Q: What is the target?

A: RuvA from Bacteroidota, a subunit of the complex that drives Holliday junction branch migration. The sequence may cover just one domain.

Q: The target sequence is: MYYFLEGTVEYLQPTQCVLNVNGVGWQLQISVFTFEKLVVGQKFRLFTHLIVREDAHVLYGFLSESEREIFQQLISVSGVGANTARLILSHLRVDELVEVIASGNVNRLKAVKGIGAKTAERLIIDLRDKVASITENYAVKSTTSNTKAAKDALSALEVLGYPRPVASKVVDKIVQENPFLDVESIIKLALKNL
The starting binder, a nanobody, is: QVQLVESGGGLVQAGGSLRLSCAASGSISRMAAMGWYRQAPGKQRELVAAIATRGFEKYADSVKGRFTLSRDNAKNTVYLQMNSLKPEDTAVYYCNVAGAREYWGQGTQVTVSS

Backbone model:
Amino acid sequence: MYYFLEGTVEYLQPTQCVLNVNGVGWQLQISVFTFEKLVVGQKFRLFTHLIVREDAHVLYGFLSESEREIFQQLISVSGVGANTARLILSHLRVDELVEVIASGNVNRLKAVKGIGAKTAERLIIDLRDKVASITENYAVKSTTSNTKAAKDALSALEVLGYPRPVASKVVDKIVQENPFLDVESIIKLALKNL
Amino acid sequence: QVQLVESGGGLVQAGGSLRLSCAASGSISRMAAMGWYRQAPGKQRELVAAIATRGFEKYADSVKGRFTLSRDNAKNTVYLQMNSLKPEDTAVYYCNVAGAREYWGQGTQVTVSS
């Protein structure tokens, strides 16, 4: 029904925003990564997906058509509702999600609230070919992922002179407790515990 | 359920400093974002500062350079250091945690006298 809304950001929270479109305030559910890019008082175009429930109409907003299509694929999987899909896209950037699905990384998906082992396996099986195809032409260049970030942090700690067995143990604990930290954050926390 | 307890509000002279803290009960250290909002009398609640997943920080333009967020994951606590306070910073300050569900504290009053 609504393909996009273009307007000025009136209110902004990590989970939602309001776009003022010619005096009409539209409430949109958003990912945390979308929240990071939106600025109150500035104009944005958000691509939308409408969820019609018995008691509500809920619009979800995306900065790109490919992110919206990935959201639509996520909610097509049994056990994945719209809010769970928003959470997936709040914990994994699009390129990270493609990598997680392609590599079959069940544990990275389970870190998202509402996703158990069965649902994570269904996500991987159902979406493996679909999400790579969607993002093929516009893949996000961000390479920060749990596995890559942990490997890079461990390498940096070795360069700083820490033994790999000690550094690996600390990094593994940090990543287990904070599965989406970037390399710099992992290193900072590791240095506090070494 | 998650409970948020704010503290550190009070009365301060213009140019002074306050440090707000928000302690969260339960397992929310992996929540997507934590932050502070404020509401002055007769105005709508506005974002003051938030720390999002992976440490991205966002500040309202009116507080940039004066307010600093920090987070202690071991204590499930977010702090707002407020320096160079102005009378227009007078408001009720609310802690917010946004993830699968959104949680709000009861608010703490900050009053900046001229």
Where does it sit?

A: On a surface of helices, strands and loops that includes the target's Pro14, Phe35, Glu36 and His91. Numbering is sequential along each chain, with no antibody scheme. Every structure and outcome here is a computed view of the interface, not an experimental measurement.

Q: What happens with asparagine in place of the binder's Arg54, in CDR2, and glutamine in place of Ala100, in CDR3?

A: Predicted affinity decreases sharply. Arg54 lies against the target's Phe33, hydrogen bonds to the His91 backbone and forms a salt bridge with Glu96, while Ala100 meets the target's Leu87 and Lys113. The variant has no reliable placement. Asparagine gives up reach and charge and glutamine adds bulk, so either could be responsible.

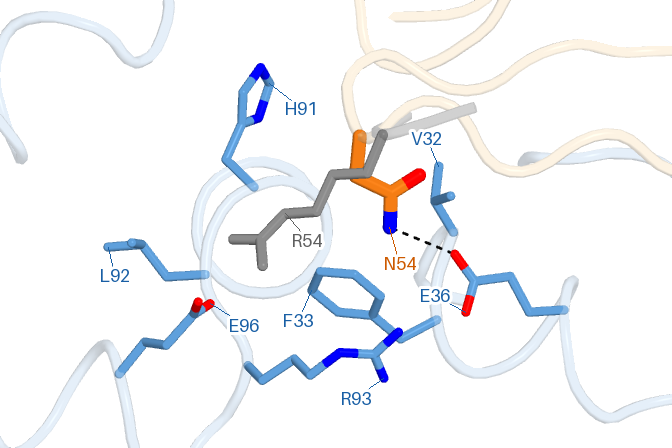
Asparagine in place of Arg54 near the target's Phe33, His91 and Glu96, with the old side chain gray, the new one orange and target residues blue. Dashes in these pictures mark polar contacts in a single prediction; the discussion ignores those that don't recur across predictions.

Q: And lysine in place of Thr53 with histidine in place of Lys58, both in CDR2?

A: The pair is predicted to be tolerated, though in a different pose. His58 keeps the contacts with the target's Leu12 and Phe35 but loses lysine's hydrogen bonds to the Glu36 and Leu38 backbone, suggesting those are dispensable. Binder position 53 only grazes the target either way. The baseline, the best design so far, stays.

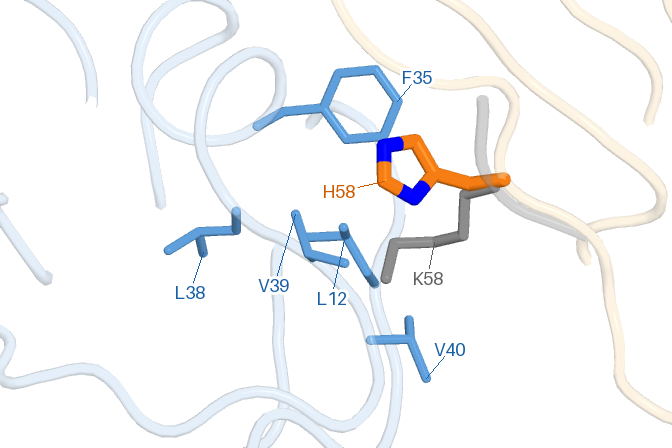
Histidine in place of Lys58, with the target's Leu12, Phe35 and Leu38.

Q: What about methionine in place of Ala33, in CDR1, and tyrosine in place of Thr53?

A: This is predicted to be severely damaging. Ala33 rests on the target's Pro14, and Thr53 brushes its Val32 and Ser90. With both enlarged, no dependable pose emerges, perhaps because of crowding at one or both.

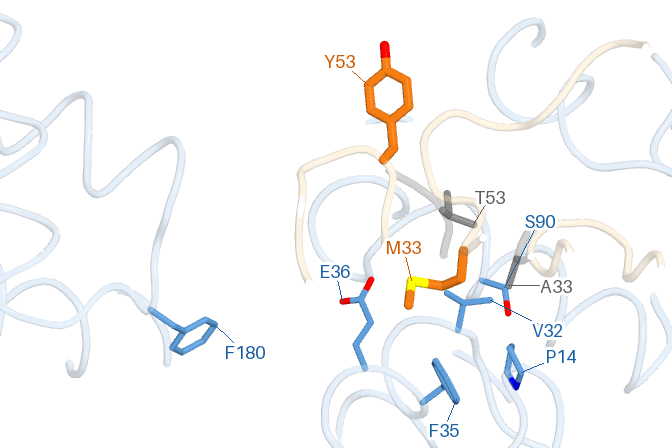
Methionine in place of Ala33 and tyrosine in place of Thr53, with the target's Pro14, Val32 and Ser90.

Q: Glycine in place of Ala33, alone?

A: Predicted affinity decreases greatly, and the placement becomes uncertain. Glycine removes the methyl group facing the target's Pro14 and makes the backbone more flexible. Alanine probably provides both a close fit and a steadier loop.

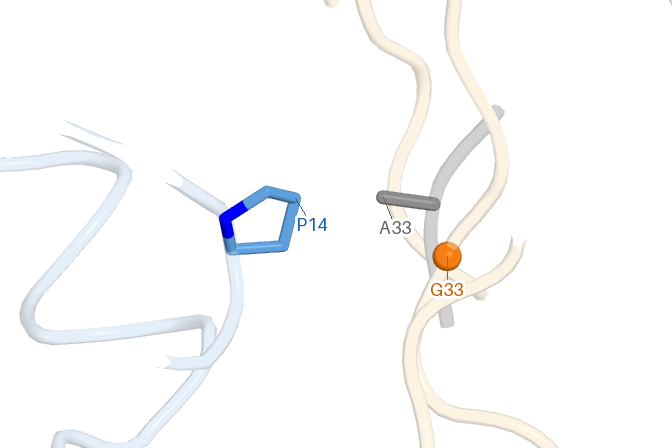
Glycine in place of Ala33, beside the target's Pro14.

Q: How does CDR2 take histidine in place of Phe56 and tyrosine in place of Lys58?

A: Together they are predicted to be highly damaging. Both original residues lie against the target's Glu36, and the variant finds no convincing pose. Since Lys58 has been replaced without harm, losing Phe56's nonpolar ring may matter, but the effects cannot be separated.

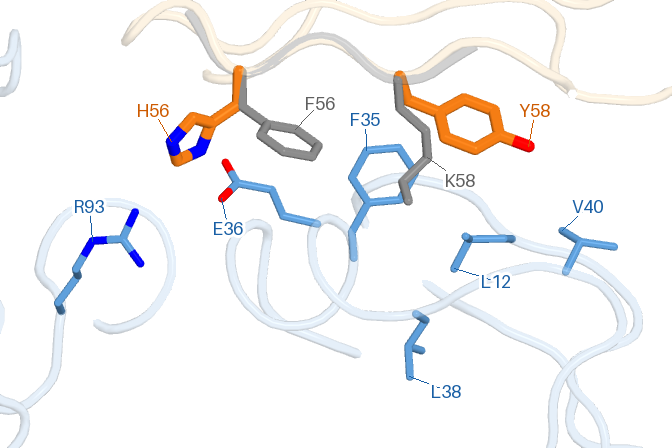
Histidine in place of Phe56 and tyrosine in place of Lys58, with the target's Leu12, Phe35 and Glu36.

Q: Valine in place of Ala98, in CDR3?

A: There is a large decrease in predicted affinity. Ala98 also sits against the target's Pro14, and with valine the binder cannot be placed reliably. A branched side chain may be too wide there.

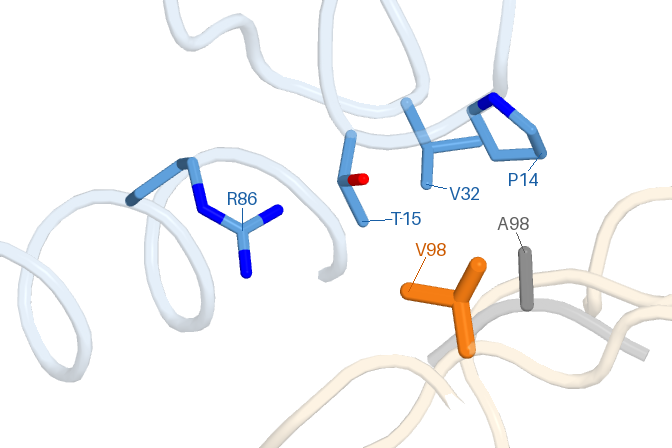
Valine in place of Ala98, near the target's Pro14 and Thr15.

Q: What about threonine in place of Ala52 and tryptophan in place of Lys58, both in CDR2?

A: Predicted affinity increases, making this the baseline. Ala52 meets only the target's Glu36, whereas Thr52 hydrogen bonds to it and also reaches Val32 and Phe35, a mixed patch suited to a hydroxyl and a methyl. Trp58 gives up lysine's hydrogen bonds and retains just the target's Phe35. The pose shifts, taking the binder's Ala98 off Pro14 and bringing its Arg30 to the target's His91, Ala111 and Lys113. Neither substitution can be credited alone from this comparison.

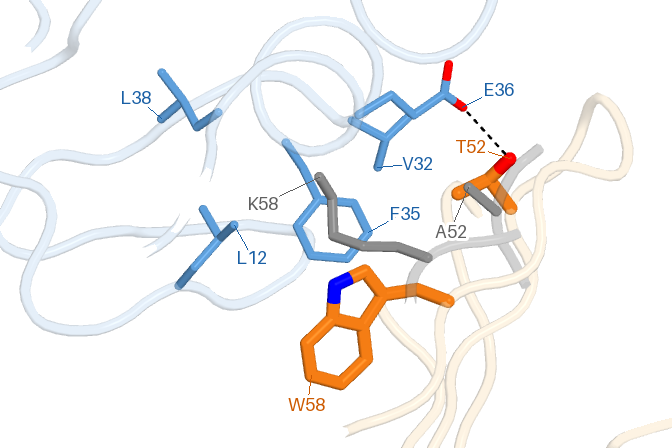
Threonine in place of Ala52 and tryptophan in place of Lys58, with the target's Val32, Phe35 and Glu36.

Q: Then serine in place of Arg30, in CDR1?

A: It is predicted to be advantageous and is carried forward. Arg30 puts a positive charge near the target's positive Lys113. Ser30 settles against that lysine instead of Ala111 and keeps the backbone hydrogen bond to the target's His91. Relief of repulsion is a likely explanation.

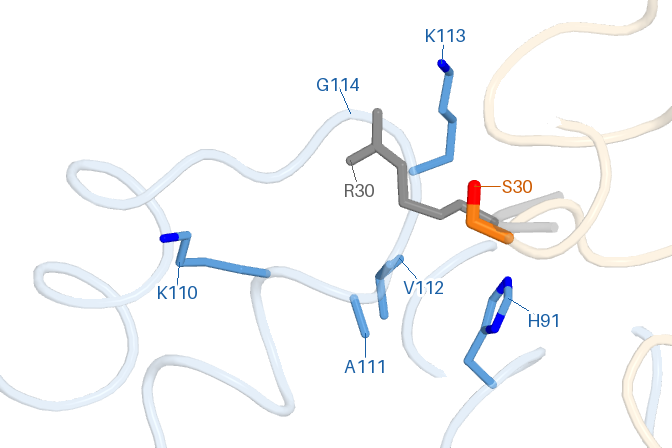
Serine in place of Arg30, with the target's His91, Ala111 and Lys113.

Q: Aspartate in place of Thr53, with lysine in place of Arg54?

A: Predicted affinity decreases steeply, with no trustworthy pose. Thr53 now lies against the target's His91, where a carboxylate may be costly to bury. Lysine keeps Arg54's charge but lacks the flat group that can spread against the target's Phe33. Either change could be the cause.

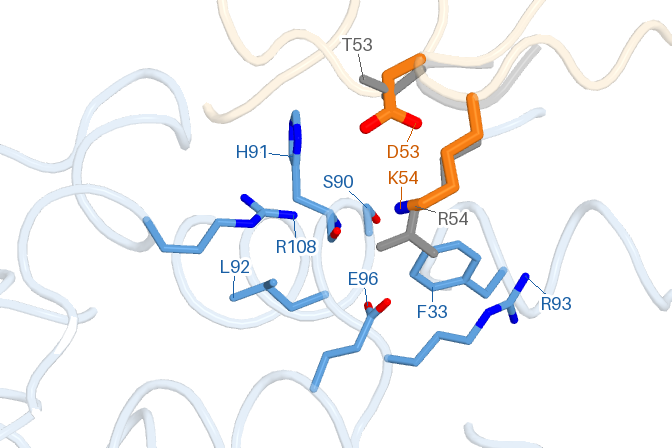
Aspartate in place of Thr53 and lysine in place of Arg54, with the target's Phe33, His91 and Glu96.

Q: Phenylalanine in place of Ser30?

A: That is predicted to be very damaging. The backbone hydrogen bond to the target's His91 survives, but both this position and the binder's Met31 lose touch with the target's Lys113. As with arginine, a large side chain seems to fit poorly.

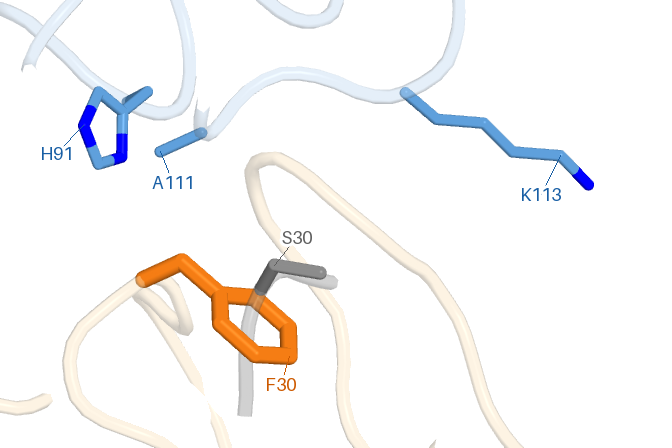
Phenylalanine in place of Ser30, with the target's His91 and Lys113.

Q: And aspartate in place of Ser30, with arginine in place of Glu102 in CDR3?

A: A major decrease in affinity is predicted, and the pose is unresolved. In the baseline, Glu102 hydrogen bonds to the target's Thr15, and arginine would reverse its charge. Aspartate ought to suit the target's nearby Lys113, so suspicion falls on Arg102, without proof.

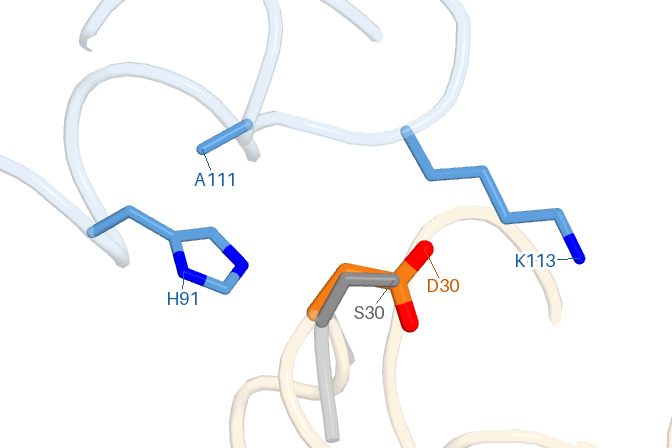
Aspartate in place of Ser30, near the target's His91 and Lys113.

Q: What about leucine in place of Ala32, in CDR1, and histidine in place of Arg54?

A: The combination is predicted to be advantageous and becomes the baseline. Ala32 touches only the target's Val32; leucine extends to Leu87, Ser90 and His91, plausibly covering more nonpolar surface. His54 gives up the salt bridge to the target's Glu96 but escapes the like charges of its Arg93 and Arg108. The ring lies against the target's Val32, Phe33 and Glu36, hydrogen bonding to Glu36 and the Ser90 backbone.

Elsewhere, the binder's Trp58 reaches the target's Leu12, and its Ala100 backbone bonds to Asn83. The binder's Ser30, Met31 and Leu47 lose their contacts with His91, Lys113 and Phe35, respectively. How the gain divides between the substitutions is unknown.

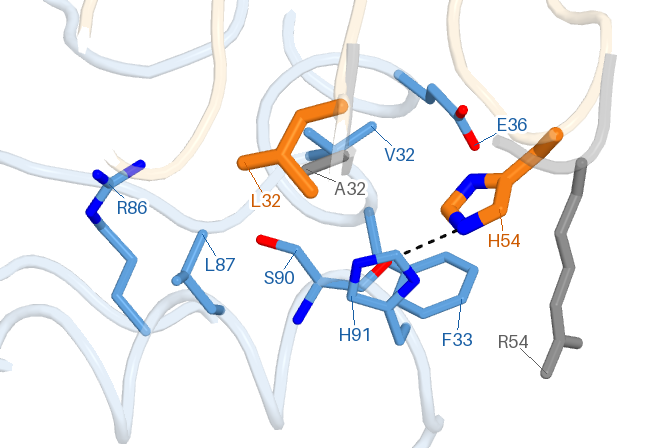
Leucine in place of Ala32 and histidine in place of Arg54, with the target's Val32, Phe33, Glu36 and Leu87.

Q: Aspartate in place of Ser30 again, with serine in place of Ala100?

A: Predicted affinity is essentially unchanged, so the baseline stands. Asp30 still meets the target's Lys113, and Ser100 keeps the backbone hydrogen bond to its Asn83, which needs no particular side chain. This adds to the suspicion of Arg102, although the baseline has changed since then.

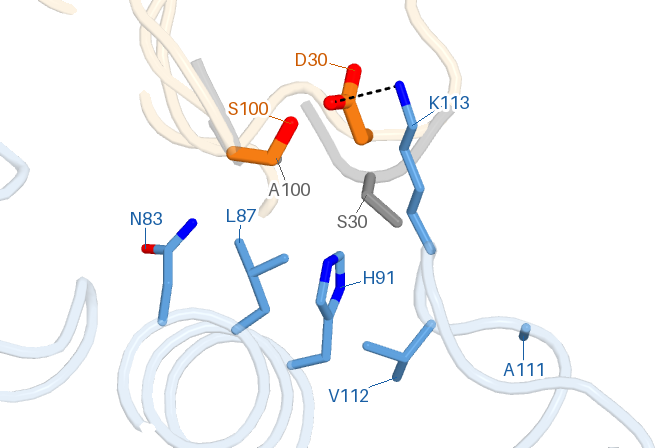
Aspartate in place of Ser30 and serine in place of Ala100, with the target's Asn83 and Lys113.

Q: What if alanine returns in place of Thr52?

A: Predicted affinity decreases. Alanine only skims the target's Val32, losing Phe35 and the hydrogen bond to Glu36. The binder's His54 also loses its packing on Glu36 and its bond to Ser90, and Glu102 its bond to Thr15. This isolates threonine's contribution and suggests it steadies other contacts too.

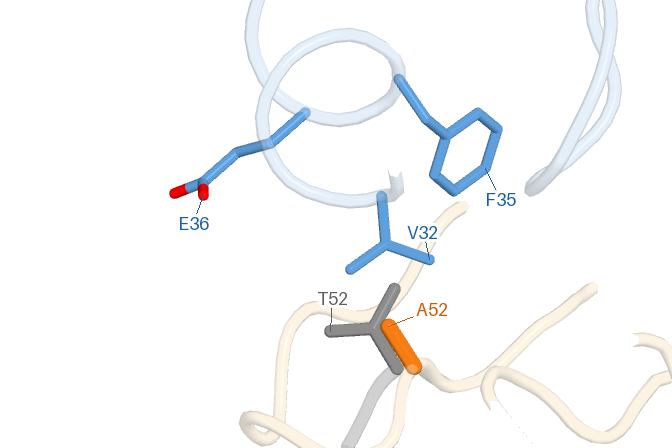
Alanine in place of Thr52, with the target's Val32, Phe35 and Glu36.

Q: Aspartate in place of Leu32 and lysine in place of Ala98?

A: These are predicted to be strongly damaging. Asp32 holds none of leucine's contacts, as might be expected of a charge facing the target's Val32 and Leu87. In a shifted pose, Lys98 reaches the target's Phe35 and Leu38 backbone, where alanine only grazes Thr15. The binder also loses its hold on Leu12, Asn83 and Lys113.

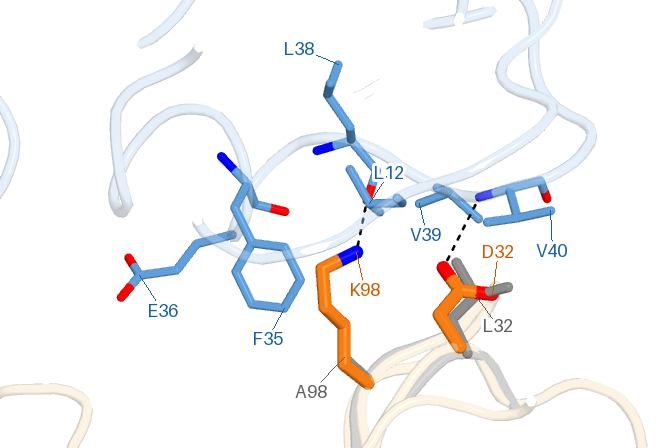
Aspartate in place of Leu32 and lysine in place of Ala98, with the target's Leu12, Phe35 and Leu38.

Q: Glutamine in place of Thr53 and methionine in place of His54?

A: The prediction is that they are damaging. Methionine makes only faint contact with the target's Phe33 and Glu36 and lacks histidine's hydrogen bonds, the likelier cause. Gln53 just brushes the target's His91, while Thr53 has no stable contact in this baseline.

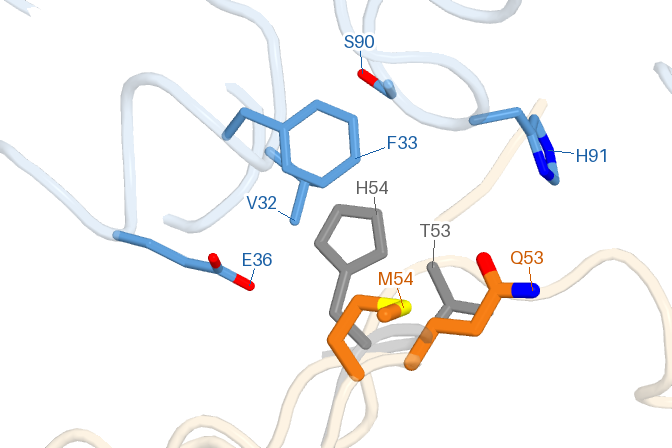
Glutamine in place of Thr53 and methionine in place of His54, with the target's Phe33, Glu36 and His91.

Q: Lysine in place of Ser29, in CDR1?

A: It is predicted to be tolerated, and the baseline is kept. Ser29 hardly meets the target's Lys113, and lysine makes no lasting contact, so it probably faces solvent. The binder's Leu47 regains the target's Phe35, to no evident benefit.

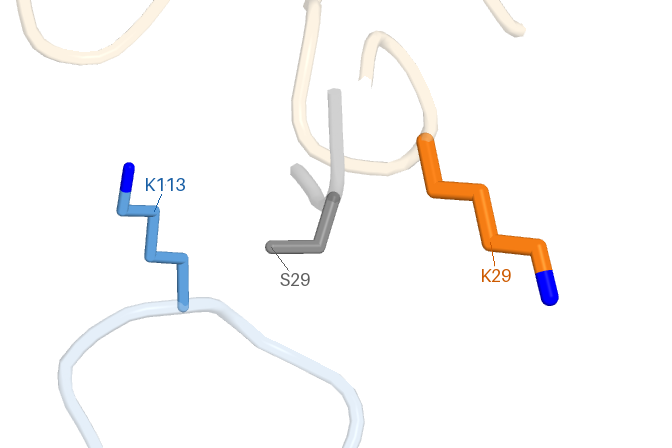
Lysine in place of Ser29, near the target's Lys113.

Q: Valine in place of Trp58, with methionine in place of Ala100?

A: Predicted affinity decreases substantially. Val58 keeps the target's Phe35 but loses Leu12. Met100 retains the backbone bond to the target's Asn83 and adds Leu87, while the binder's Tyr37, Leu47 and Ala98 also gain contacts. Losing tryptophan's broad surface may matter, but the contacts do not explain so large a drop.

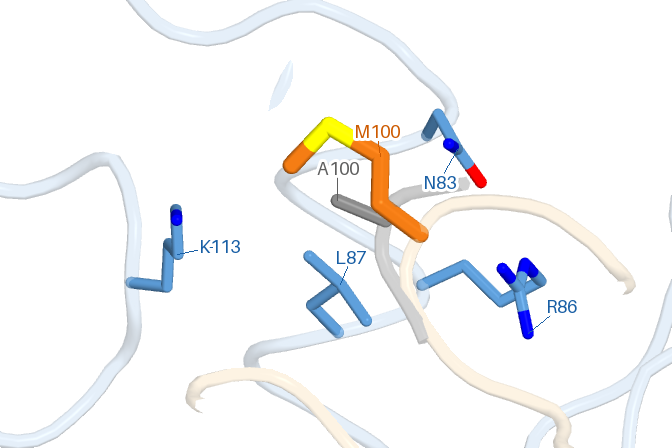
Methionine in place of Ala100, with the target's Asn83 and Leu87.

Q: Which design is best overall?

A: The one combining Ser30, Leu32, Thr52, His54 and Trp58, with a confidently modelled interface and predicted affinity far above the start.
Its sequence is: QVQLVESGGGLVQAGGSLRLSCAASGSISSMLAMGWYRQAPGKQRELVAAITTHGFEWYADSVKGRFTLSRDNAKNTVYLQMNSLKPEDTAVYYCNVAGAREYWGQGTQVTVSS

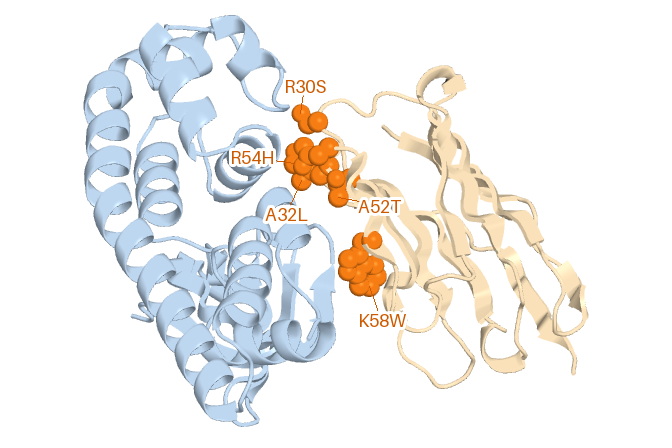
The final complex, target pale blue and binder pale orange, with side chains that differ from the start as orange spheres.

Q: What does this target want from a binder?

A: The predictions favor a CDR2 that combines packing with hydrogen bonds around the target's Val32, Phe33, Phe35 and Glu36. Threonine at binder position 52 has the most direct support, alongside histidine at 54 and a retained Phe56. They also favor tryptophan at 58 over the target's Leu12 and Phe35, and leucine at 32 between its Val32 and Leu87, though neither is tested alone.

Small side chains suit binder position 33 against the target's Pro14, position 30 beside its Lys113, and apparently 98 and 100. The binder's Glu102 seems worth keeping for the target's Thr15. The predictions disfavor arginine or phenylalanine at 30, glycine at 33, valine at 98 and, less certainly, a negative charge at 32.